# Substitutions in a minibinder against a Planctomycetaceae methyltransferase domain

The target is a methyltransferase domain-containing protein from a Planctomycetaceae bacterium.

Target sequence: MPPQIPELLPDIPGGWTEQEFAVGADTYNLIVPADPDAFLDDATVAQRNAENDYMPYWAFMWPSAPMAAATLRFAPWKAGSRVLEVGCGLGLVGLAGLKRGDQVVFSDYDELPLNLVRETAIRNGLGEPETLLLDWRIPQDLTFDAIVGCEVTYDAALHSILLEMLKSTLSPNGVCWLSDPGRMQAPNFLKAARDFGFRVTILDQNGSPLAEPTVQQFQIFELRHPQQSA

Starting binder sequence: MTKYEKRLDRVLELALELKELFPEALEEFRRLALEGARRGDPDIEKAISHLRKVVVRVMMKTPEYGDEFARRSKEIMRELHEVEKELRQ

Computed backbone of the complex, before any changes:
């Protein structure tokens, strides 16, 4: 089917465009902001930043996203599982989940990325996915057997908020994958995750376990609830 | 002098604490904003826009920077917003 102009998407600074991204041997066509820098000059965005440190990071393709999407082929959950993506942004990782056959629920703090990923999924023939406007500070009465997030641990001020949300949202036998590009704050996050009671394994881009977090190299933090003792 | 010059000096101070990250952007910010402001002909909007974009890209693409950089970047962004407000009064 030919691409359609996204009339259901609101106007944004700089407009919308389509861009291809390679994920392993696959190619994904995403709708993205044509000029994400234009958001940084927008007066409404500047006001939100001044009030609560808001940044429109969803509008940018994060460096880890293509590799994170590729690693879903190794995901420890069965294809067809209901998967929550936290901080979905442009949606590349969740789209790879949809293509894998998962029932992905895309979530983000902002509504624009949710509208965007619905349209992108439809254009890729993946149906209209479920979306969830999610502020990690506001408890949801929902659980998931699988949770994924790409580059959601970059801000240490949000680490405990994220972990509290994961603790209540990840089902007892569930698994959470958080992709990280080897940031310097990774050891602090891992310590916090363990202090919250999670079992944490670190994986490389091939799914092989690592003894230590990486520096400047892609990694996955695999979080699970503790096993029930006898 | 201008009502926003003190705040622009504050932005420069904060950015200099991250000096290995912003050397060229800081020189351009100083030239467009501070020197222009003293002459009554500032290109402050272009200087602010440029510095803001550099801060965001460094945050996103430079994983070797830790929590202190994240905190300083937020402070820089807030001070730039205050300059923009003062400029539009």
């Amino acid at each position: 089917m030919p691409p359609q102009i996204p009339e259901l998407l609101p106007d944004i600074p700089g407009g919308w465009t389509e861009q291809e991204f390679a994920v392993g041997a696959d190619t994904y066509n995403l709708i993205v902001p044509a000029d994400p820098d234009a958001f940084l000059d927008d007066a409404t965005v500047a006001q939100r930043n001044a009030e609560n440190d808001y940044m429109p990071y969803w509008a940018f393709m994060w460096p880890s996203a293509p590799m994170a999407a590729a690693t879903l082929r190794f995901a420890p959950w069965k294809a067809g599982s209901r998967v929550l993506e936290v901080g979905c942004g442009l949606g590349l990782v969740g789209l790879a989940g949809l293509k894998r056959g998962d029932q992905v629920v895309f979530s983000d703090y902002d509504e624009l990325p949710l509208n965007l990923v619905r349209e992108t999924a439809i254009r890729n023939g993946l149906g209209e996915p479920e979306t969830l406007l999610l502020d990690w500070r506001i408890p949801q009465d929902l659980t998931f057997d699988a949770i994924v997030g790409c580059e959601v641990t970059y801000d240490a001020a949000l680490h405990s908020i994220l972990l509290e949300m994961l603790k209540s949202t990840l089902s007892p036998n569930g698994v959470c994958w958080l992709s990280d590009p080897g940031r310097m704050q990774a050891p602090n996050f891992l310590k916090a995750a363990r202090d919250f009671g999670f079992r944490v394994t670190i994986l490389d881009q091939n799914g092989s376990p690592l003894a230590e977090p990486t520096v400047q190299q892609f990694q996955i933090f695999e979080l699970r609830h503790p096993q029930q003792s006898a | 002098m201008t009502k926003y010059e003190k705040r622009l000096d504050r932005v420069l101070e904060l950015a200099l604490e991250l000096k290995e990250l912003f050397p060229e952007a800081l020189e351009e910010f100083r030239r467009l904003a501070l020197e222009g402001a003293r002459r009554g002909d500032p290109d402050i909007e272009k200087a602010i826009s440029h510095l803001r974009k550099v801060v965001v890209r460094v945050m996103m693409k430079t994983p070797e920077y830790g929590d202190e950089f994240a905190r300083r970047s937020k402070e820089i962004m807030r001070e730039l917003h205050e300059v923009e407000k003062e400029l539009r009064q």

All structures and binding changes described here are computational predictions, not experimental observations.

## H81→Y

Problem. Binder H81, in helix 4, hydrogen-bonds to the backbone of target A46 and rests against Q47 and A50. What does tyrosine do here?

Solution. Predicted affinity increases, and this variant becomes the running best. Y81 hydrogen-bonds to the backbone of target L40 and lies against L40, A46 and N49. The longer side chain probably helps by reaching a different carbonyl while covering nonpolar surface.

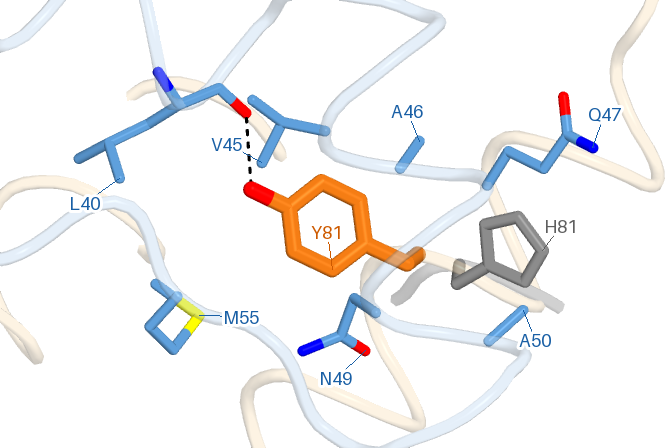
H81→Y beside target L40, A46 and N49, with the old side chain gray, the new one orange and target residues blue. These views use one predicted model apiece and draw its polar contacts as dashes; the text follows the consensus of the predictions, so the two can differ.

## M60→K and G66→F

Problem. Binder M60, in helix 3, contacts target F60 and W62 and forms a backbone hydrogen bond to R183. The binder's loop residue G66 only grazes target M184 and Q185. How do lysine and phenylalanine fare together?

Solution. The calculation strongly disfavors the pair and finds no reliable binding arrangement. Burying a charge among aromatic rings could be costly, as could replacing a flexible glycine with a bulky residue, but the two effects cannot be separated.

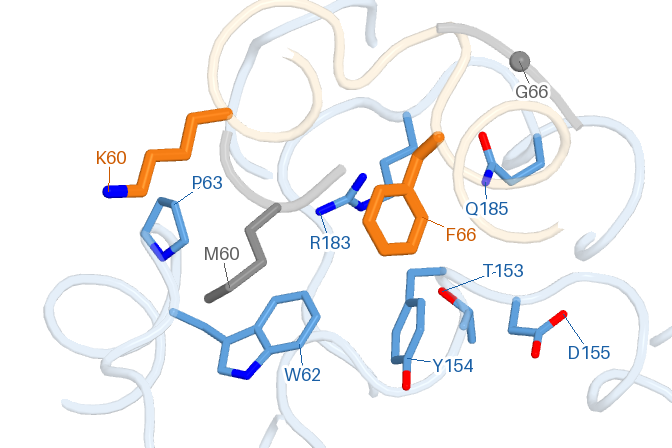
M60→K and G66→F laid onto the earlier design's pose, near target W62, Y154, R183 and Q185.

## R78→I

Problem. Binder R78, in helix 4, forms a salt bridge with target D53, touches A50 and hydrogen-bonds to its backbone. Can isoleucine stand in?

Solution. The substitution is predicted to diminish binding sharply. I78 only brushes target N49 and D53. This polar site seems to need the reach and positive charge of arginine, and isoleucine offers neither.

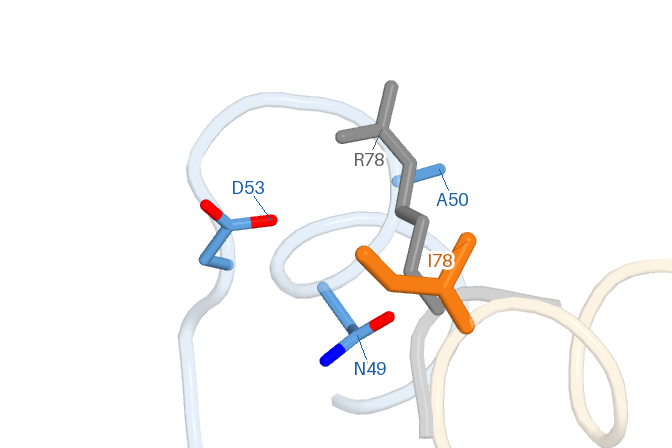
R78→I with target N49, A50 and D53.

## P63→N

Problem. The binder's loop residue P63 sits against target R183 and Q216 and shares a backbone-to-backbone hydrogen bond with M184. What follows from asparagine?

Solution. Predicted affinity decreases greatly. N63 keeps those contacts and adds target G182, but binder V56 loses target Y57 and F60, and binder M59 also loses Y57. Proline restricts the backbone, so it may brace the loop and help seat the neighboring helix.

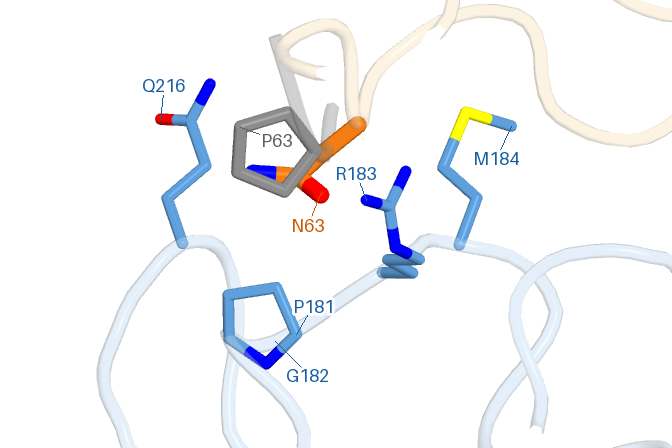
P63→N with target G182, R183, M184 and Q216.

## V56→L and M77→E

Problem. Binder V56, in helix 3, nestles against target L40, Y57 and F60, while binder M77, in helix 4, touches target M55. What is the effect of leucine and glutamate together?

Solution. This variant is expected to hurt binding badly, and its position on the target becomes uncertain. Leucine may crowd a space that fits valine, and glutamate brings charge to a nonpolar contact. Either or both could be responsible.

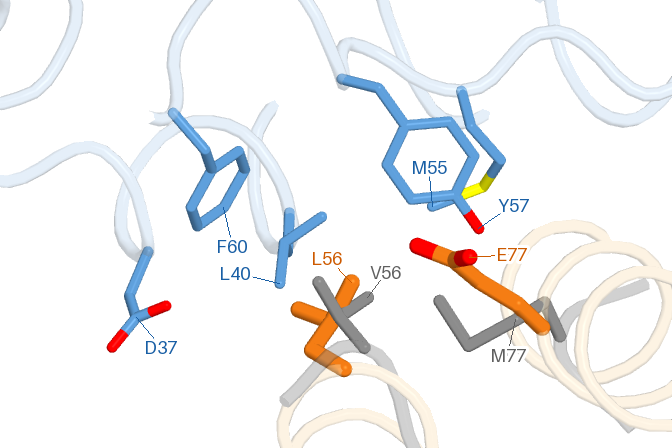
V56→L and M77→E laid onto the earlier design's pose, near target L40, M55, Y57 and F60.

## E82→D

Problem. Binder E82, in helix 4, makes only glancing contact with target A50. Does shortening it matter?

Solution. Predicted affinity is essentially unchanged, so the running best keeps E82. D82 has no persistent contact with the target, and nearby interactions show both gains and losses. A peripheral position that retains its charge probably has little at stake.

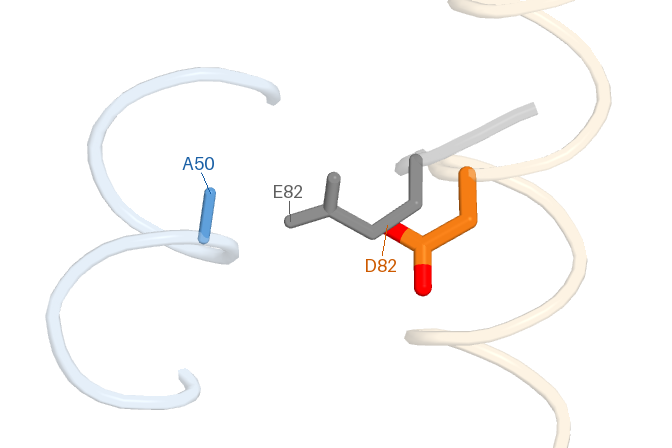
E82→D near target A50.

## P63→Y

Problem. Binder P63 lies against target R183 and Q216, with its backbone bonded to M184. How does an aromatic side chain compare?

Solution. Tyrosine is heavily disfavored by the calculation. Y63 retains the M184 bond and the Q216 contact but lets go of R183, and binder M59 loses target Y57, W62 and Y154. Both asparagine and tyrosine disturb the contacts of helix 3, which supports a structural role for proline.

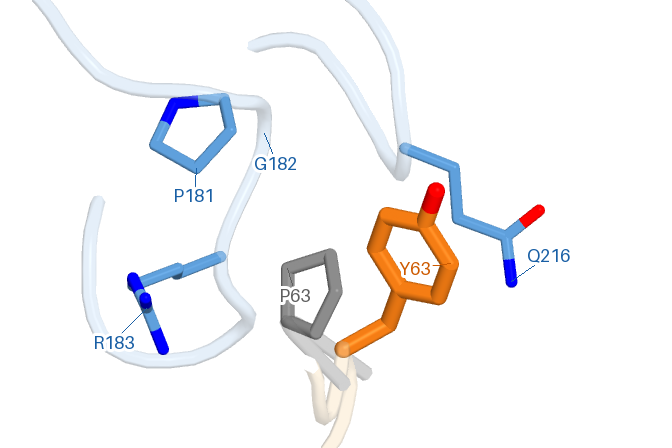
P63→Y with target P181, G182, R183 and Q216.

## R52→F and M60→Y

Problem. Binder R52, in helix 3, forms a salt bridge with target D41 and a hydrogen bond to the backbone of L40. Binder M60 meets target F60 and W62. What happens when both become aromatic?

Solution. Predicted affinity decreases steeply, and no dependable complex emerges. Phenylalanine cannot make either of arginine's polar interactions, and tyrosine may be too bulky at position 60. This variant does not show how the cost is divided.

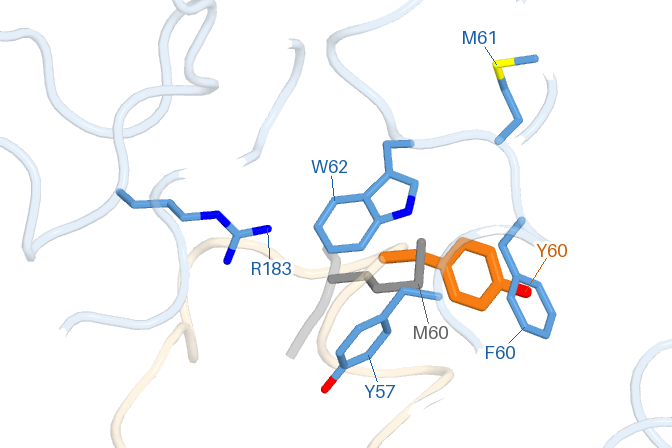
M60→Y with target Y57, F60, W62 and R183.

## S49→F

Problem. Binder S49, in helix 3, hydrogen-bonds to target D41. What does phenylalanine bring?

Solution. It is expected to hurt considerably, and the binder can no longer be placed with confidence. The likely reason is that a small hydrogen-bond donor gives way to a large nonpolar ring beside a carboxylate.

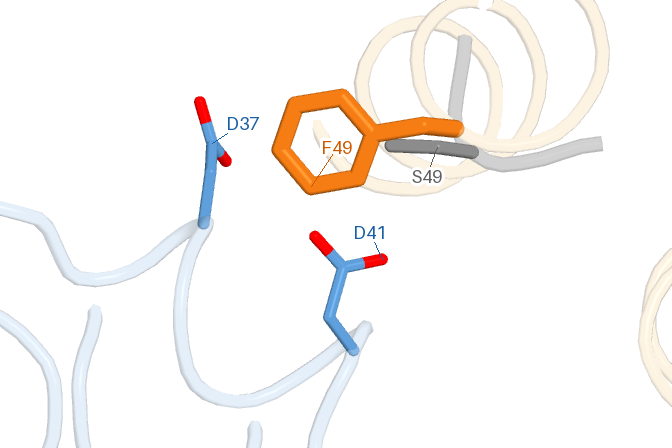
S49→F near target D37 and D41.

## Y65→Q

Problem. The binder's loop residue Y65 lies at the fringe of target M184 and Q185. How does glutamine fare?

Solution. The calculation shows no clear preference, and the running best stands. Q65 is just as marginal a contact, which suggests that the aromatic ring contributes little to the interface.

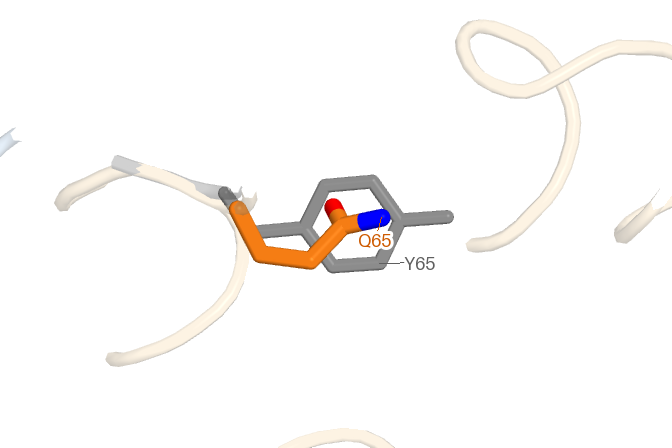
Y65→Q, with no target residue close enough to be drawn.

## M60→I and Y65→V

Problem. Binder M60 contacts target F60 and W62, while binder Y65 skims target M184 and Q185. What comes of two β-branched replacements?

Solution. Together they are predicted to boost binding, and both enter the running best. I60 keeps the earlier contacts and the backbone bond to target R183, and adds target Y57 and P63. V65 remains peripheral. A compact hydrophobic side chain plausibly fits this aromatic patch better than the lysine or tyrosine tried earlier, although no variant changes position 60 alone.

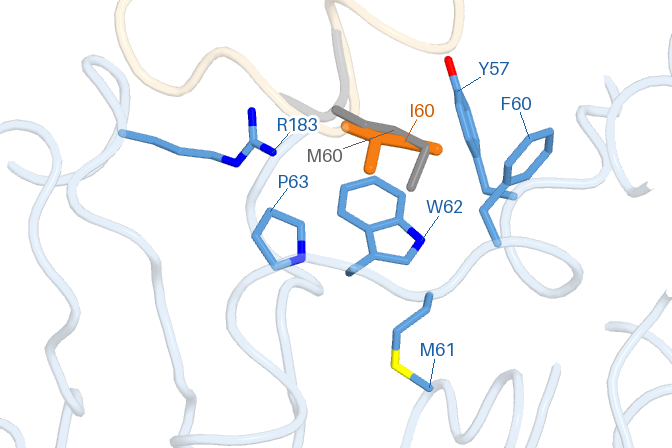
M60→I with target Y57, F60, W62, P63 and R183.

## L21→F, D41→A and M77→F

Problem. Binder L21, in a loop, and binder D41, in helix 3, have no lasting contact with the target. Binder M77 touches target M55. How do the three substitutions perform together?

Solution. The calculation favors the trio, which is carried forward. F77 contacts target N49 as well as M55, while binder F21 and A41 stay out of the interface. Elsewhere, binder K53 takes over from R52 in a salt bridge with target D41, and binder Y81 loses target L40. Broader nonpolar contact at position 77 is one possible explanation, but the other two substitutions may act through the binder's fold.

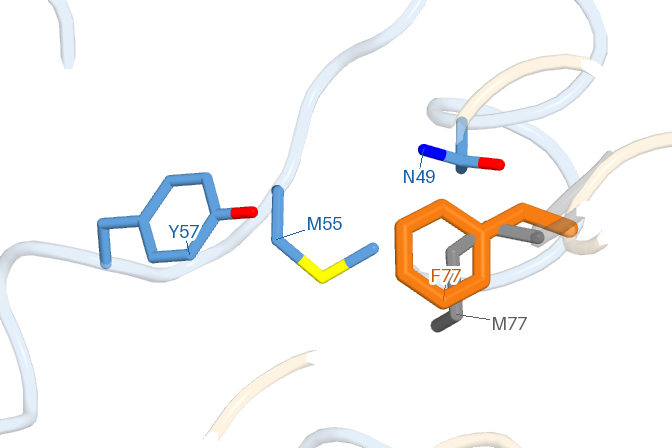
M77→F with target N49, M55 and Y57.

## K74→Y

Problem. Binder K74, in helix 4, lies against target D53 and forms a salt bridge with D155. What changes with tyrosine?

Solution. Predicted affinity decreases, so lysine stays. Y74 touches target D53 and M55, but the salt bridge is gone. Near two aspartates, positive charge is apparently worth more than added nonpolar contact.

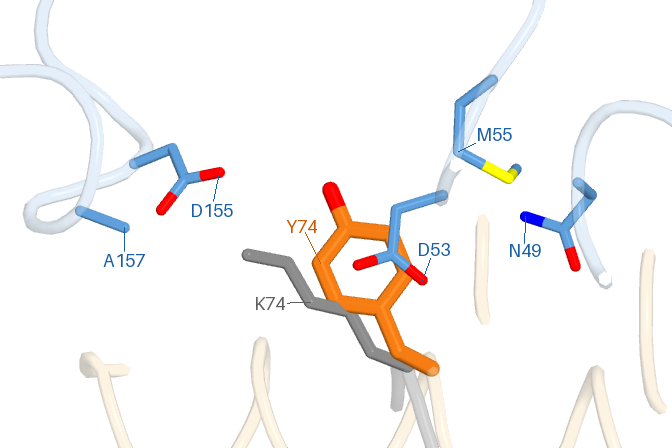
K74→Y with target D53, M55 and D155.

## F77→E

Problem. Binder F77 rests against target N49 and M55. What does glutamate do as the only substitution?

Solution. It is predicted to diminish binding greatly. E77 still reaches target M55 but loses N49. A carboxylate pressed against methionine probably gives up water without gaining a partner. The same penalty may have contributed when M77→E accompanied V56→L.

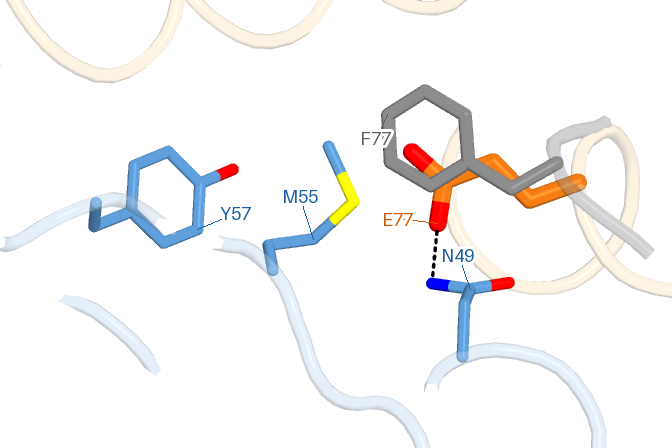
F77→E with target N49, M55 and Y57.

## K61→H

Problem. Binder K61, in helix 3, scarcely reaches target P63. Does histidine make a difference?

Solution. Predicted binding stays about level, and the running best retains K61. H61 settles against target P63, but this added contact at the edge of the interface seems to be worth little.

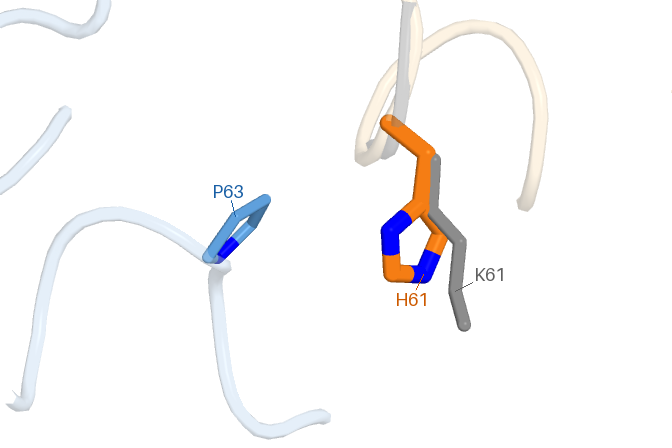
K61→H beside target P63.

## L18→F

Problem. The binder's loop residue L18 makes no sustained contact with the target. What does phenylalanine do there?

Solution. The substitution is expected to help, and it joins the running best. F18 also stays clear of the target. However, binder R52 regains its salt bridge with target D41, and binder Y81 returns to target L40 while leaving Q47 and A50. Altered packing within the binder might shift its helices, but the contacts do not establish a cause.

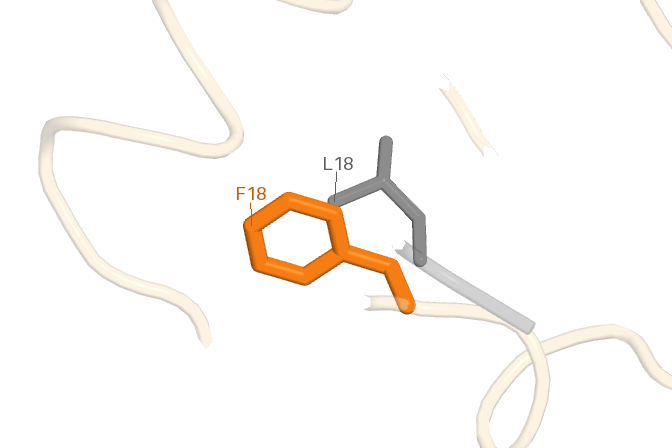
L18→F, with no target residue close enough to be drawn.

## The final design

The best design overall carries L18→F, L21→F, D41→A, M60→I, Y65→V, M77→F and H81→Y. Its predicted binding is far better than that of the starting design, and its interface is modelled with confidence.

Final binder sequence: MTKYEKRLDRVLELALEFKEFFPEALEEFRRLALEGARRGAPDIEKAISHLRKVVVRVMIKTPEVGDEFARRSKEIFRELYEVEKELRQ

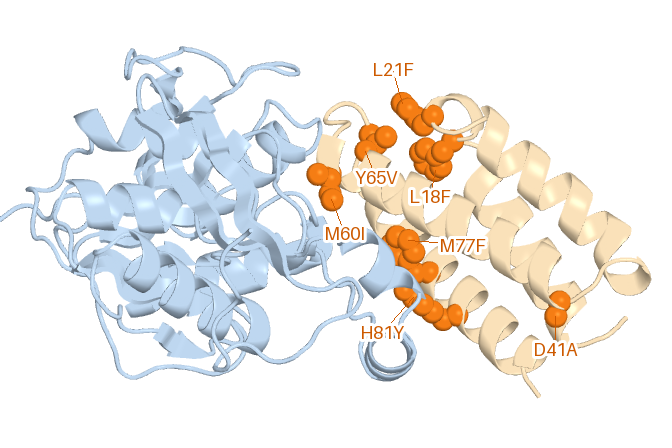
The final complex, with the target pale blue, the binder pale orange and side chains that differ from the start shown as orange spheres.

## What this target wants from a binder

The predictions favor a hydrophobic center, with binder V56, M59 and I60 covering target L40, Y57, F60, W62 and Y154. Compact aliphatic side chains appear to suit positions 56 and 60, though that evidence comes from combined substitutions. Aromatic rings fit on helix 4, where binder F77 meets target M55 and binder Y81 hydrogen-bonds to the backbone of target L40.

Around this center, the target's aspartates call for positive charges and hydrogen-bond donors. Binder S49 and R52 engage target D41, while binder R57, K74 and R78 pair with target D37, D155 and D53, respectively. Proline is favored at binder position 63, where the loop bonds to the backbone of target M184.

The calculations argue against replacing that proline, placing an acid at binder position 77 or a bulky ring at 49, and trading the salt bridges at 74 and 78 for uncharged side chains. Binder positions 61, 65 and 82 tolerate the substitutions tried, while position 18 suggests that a residue outside the interface can still influence predicted binding.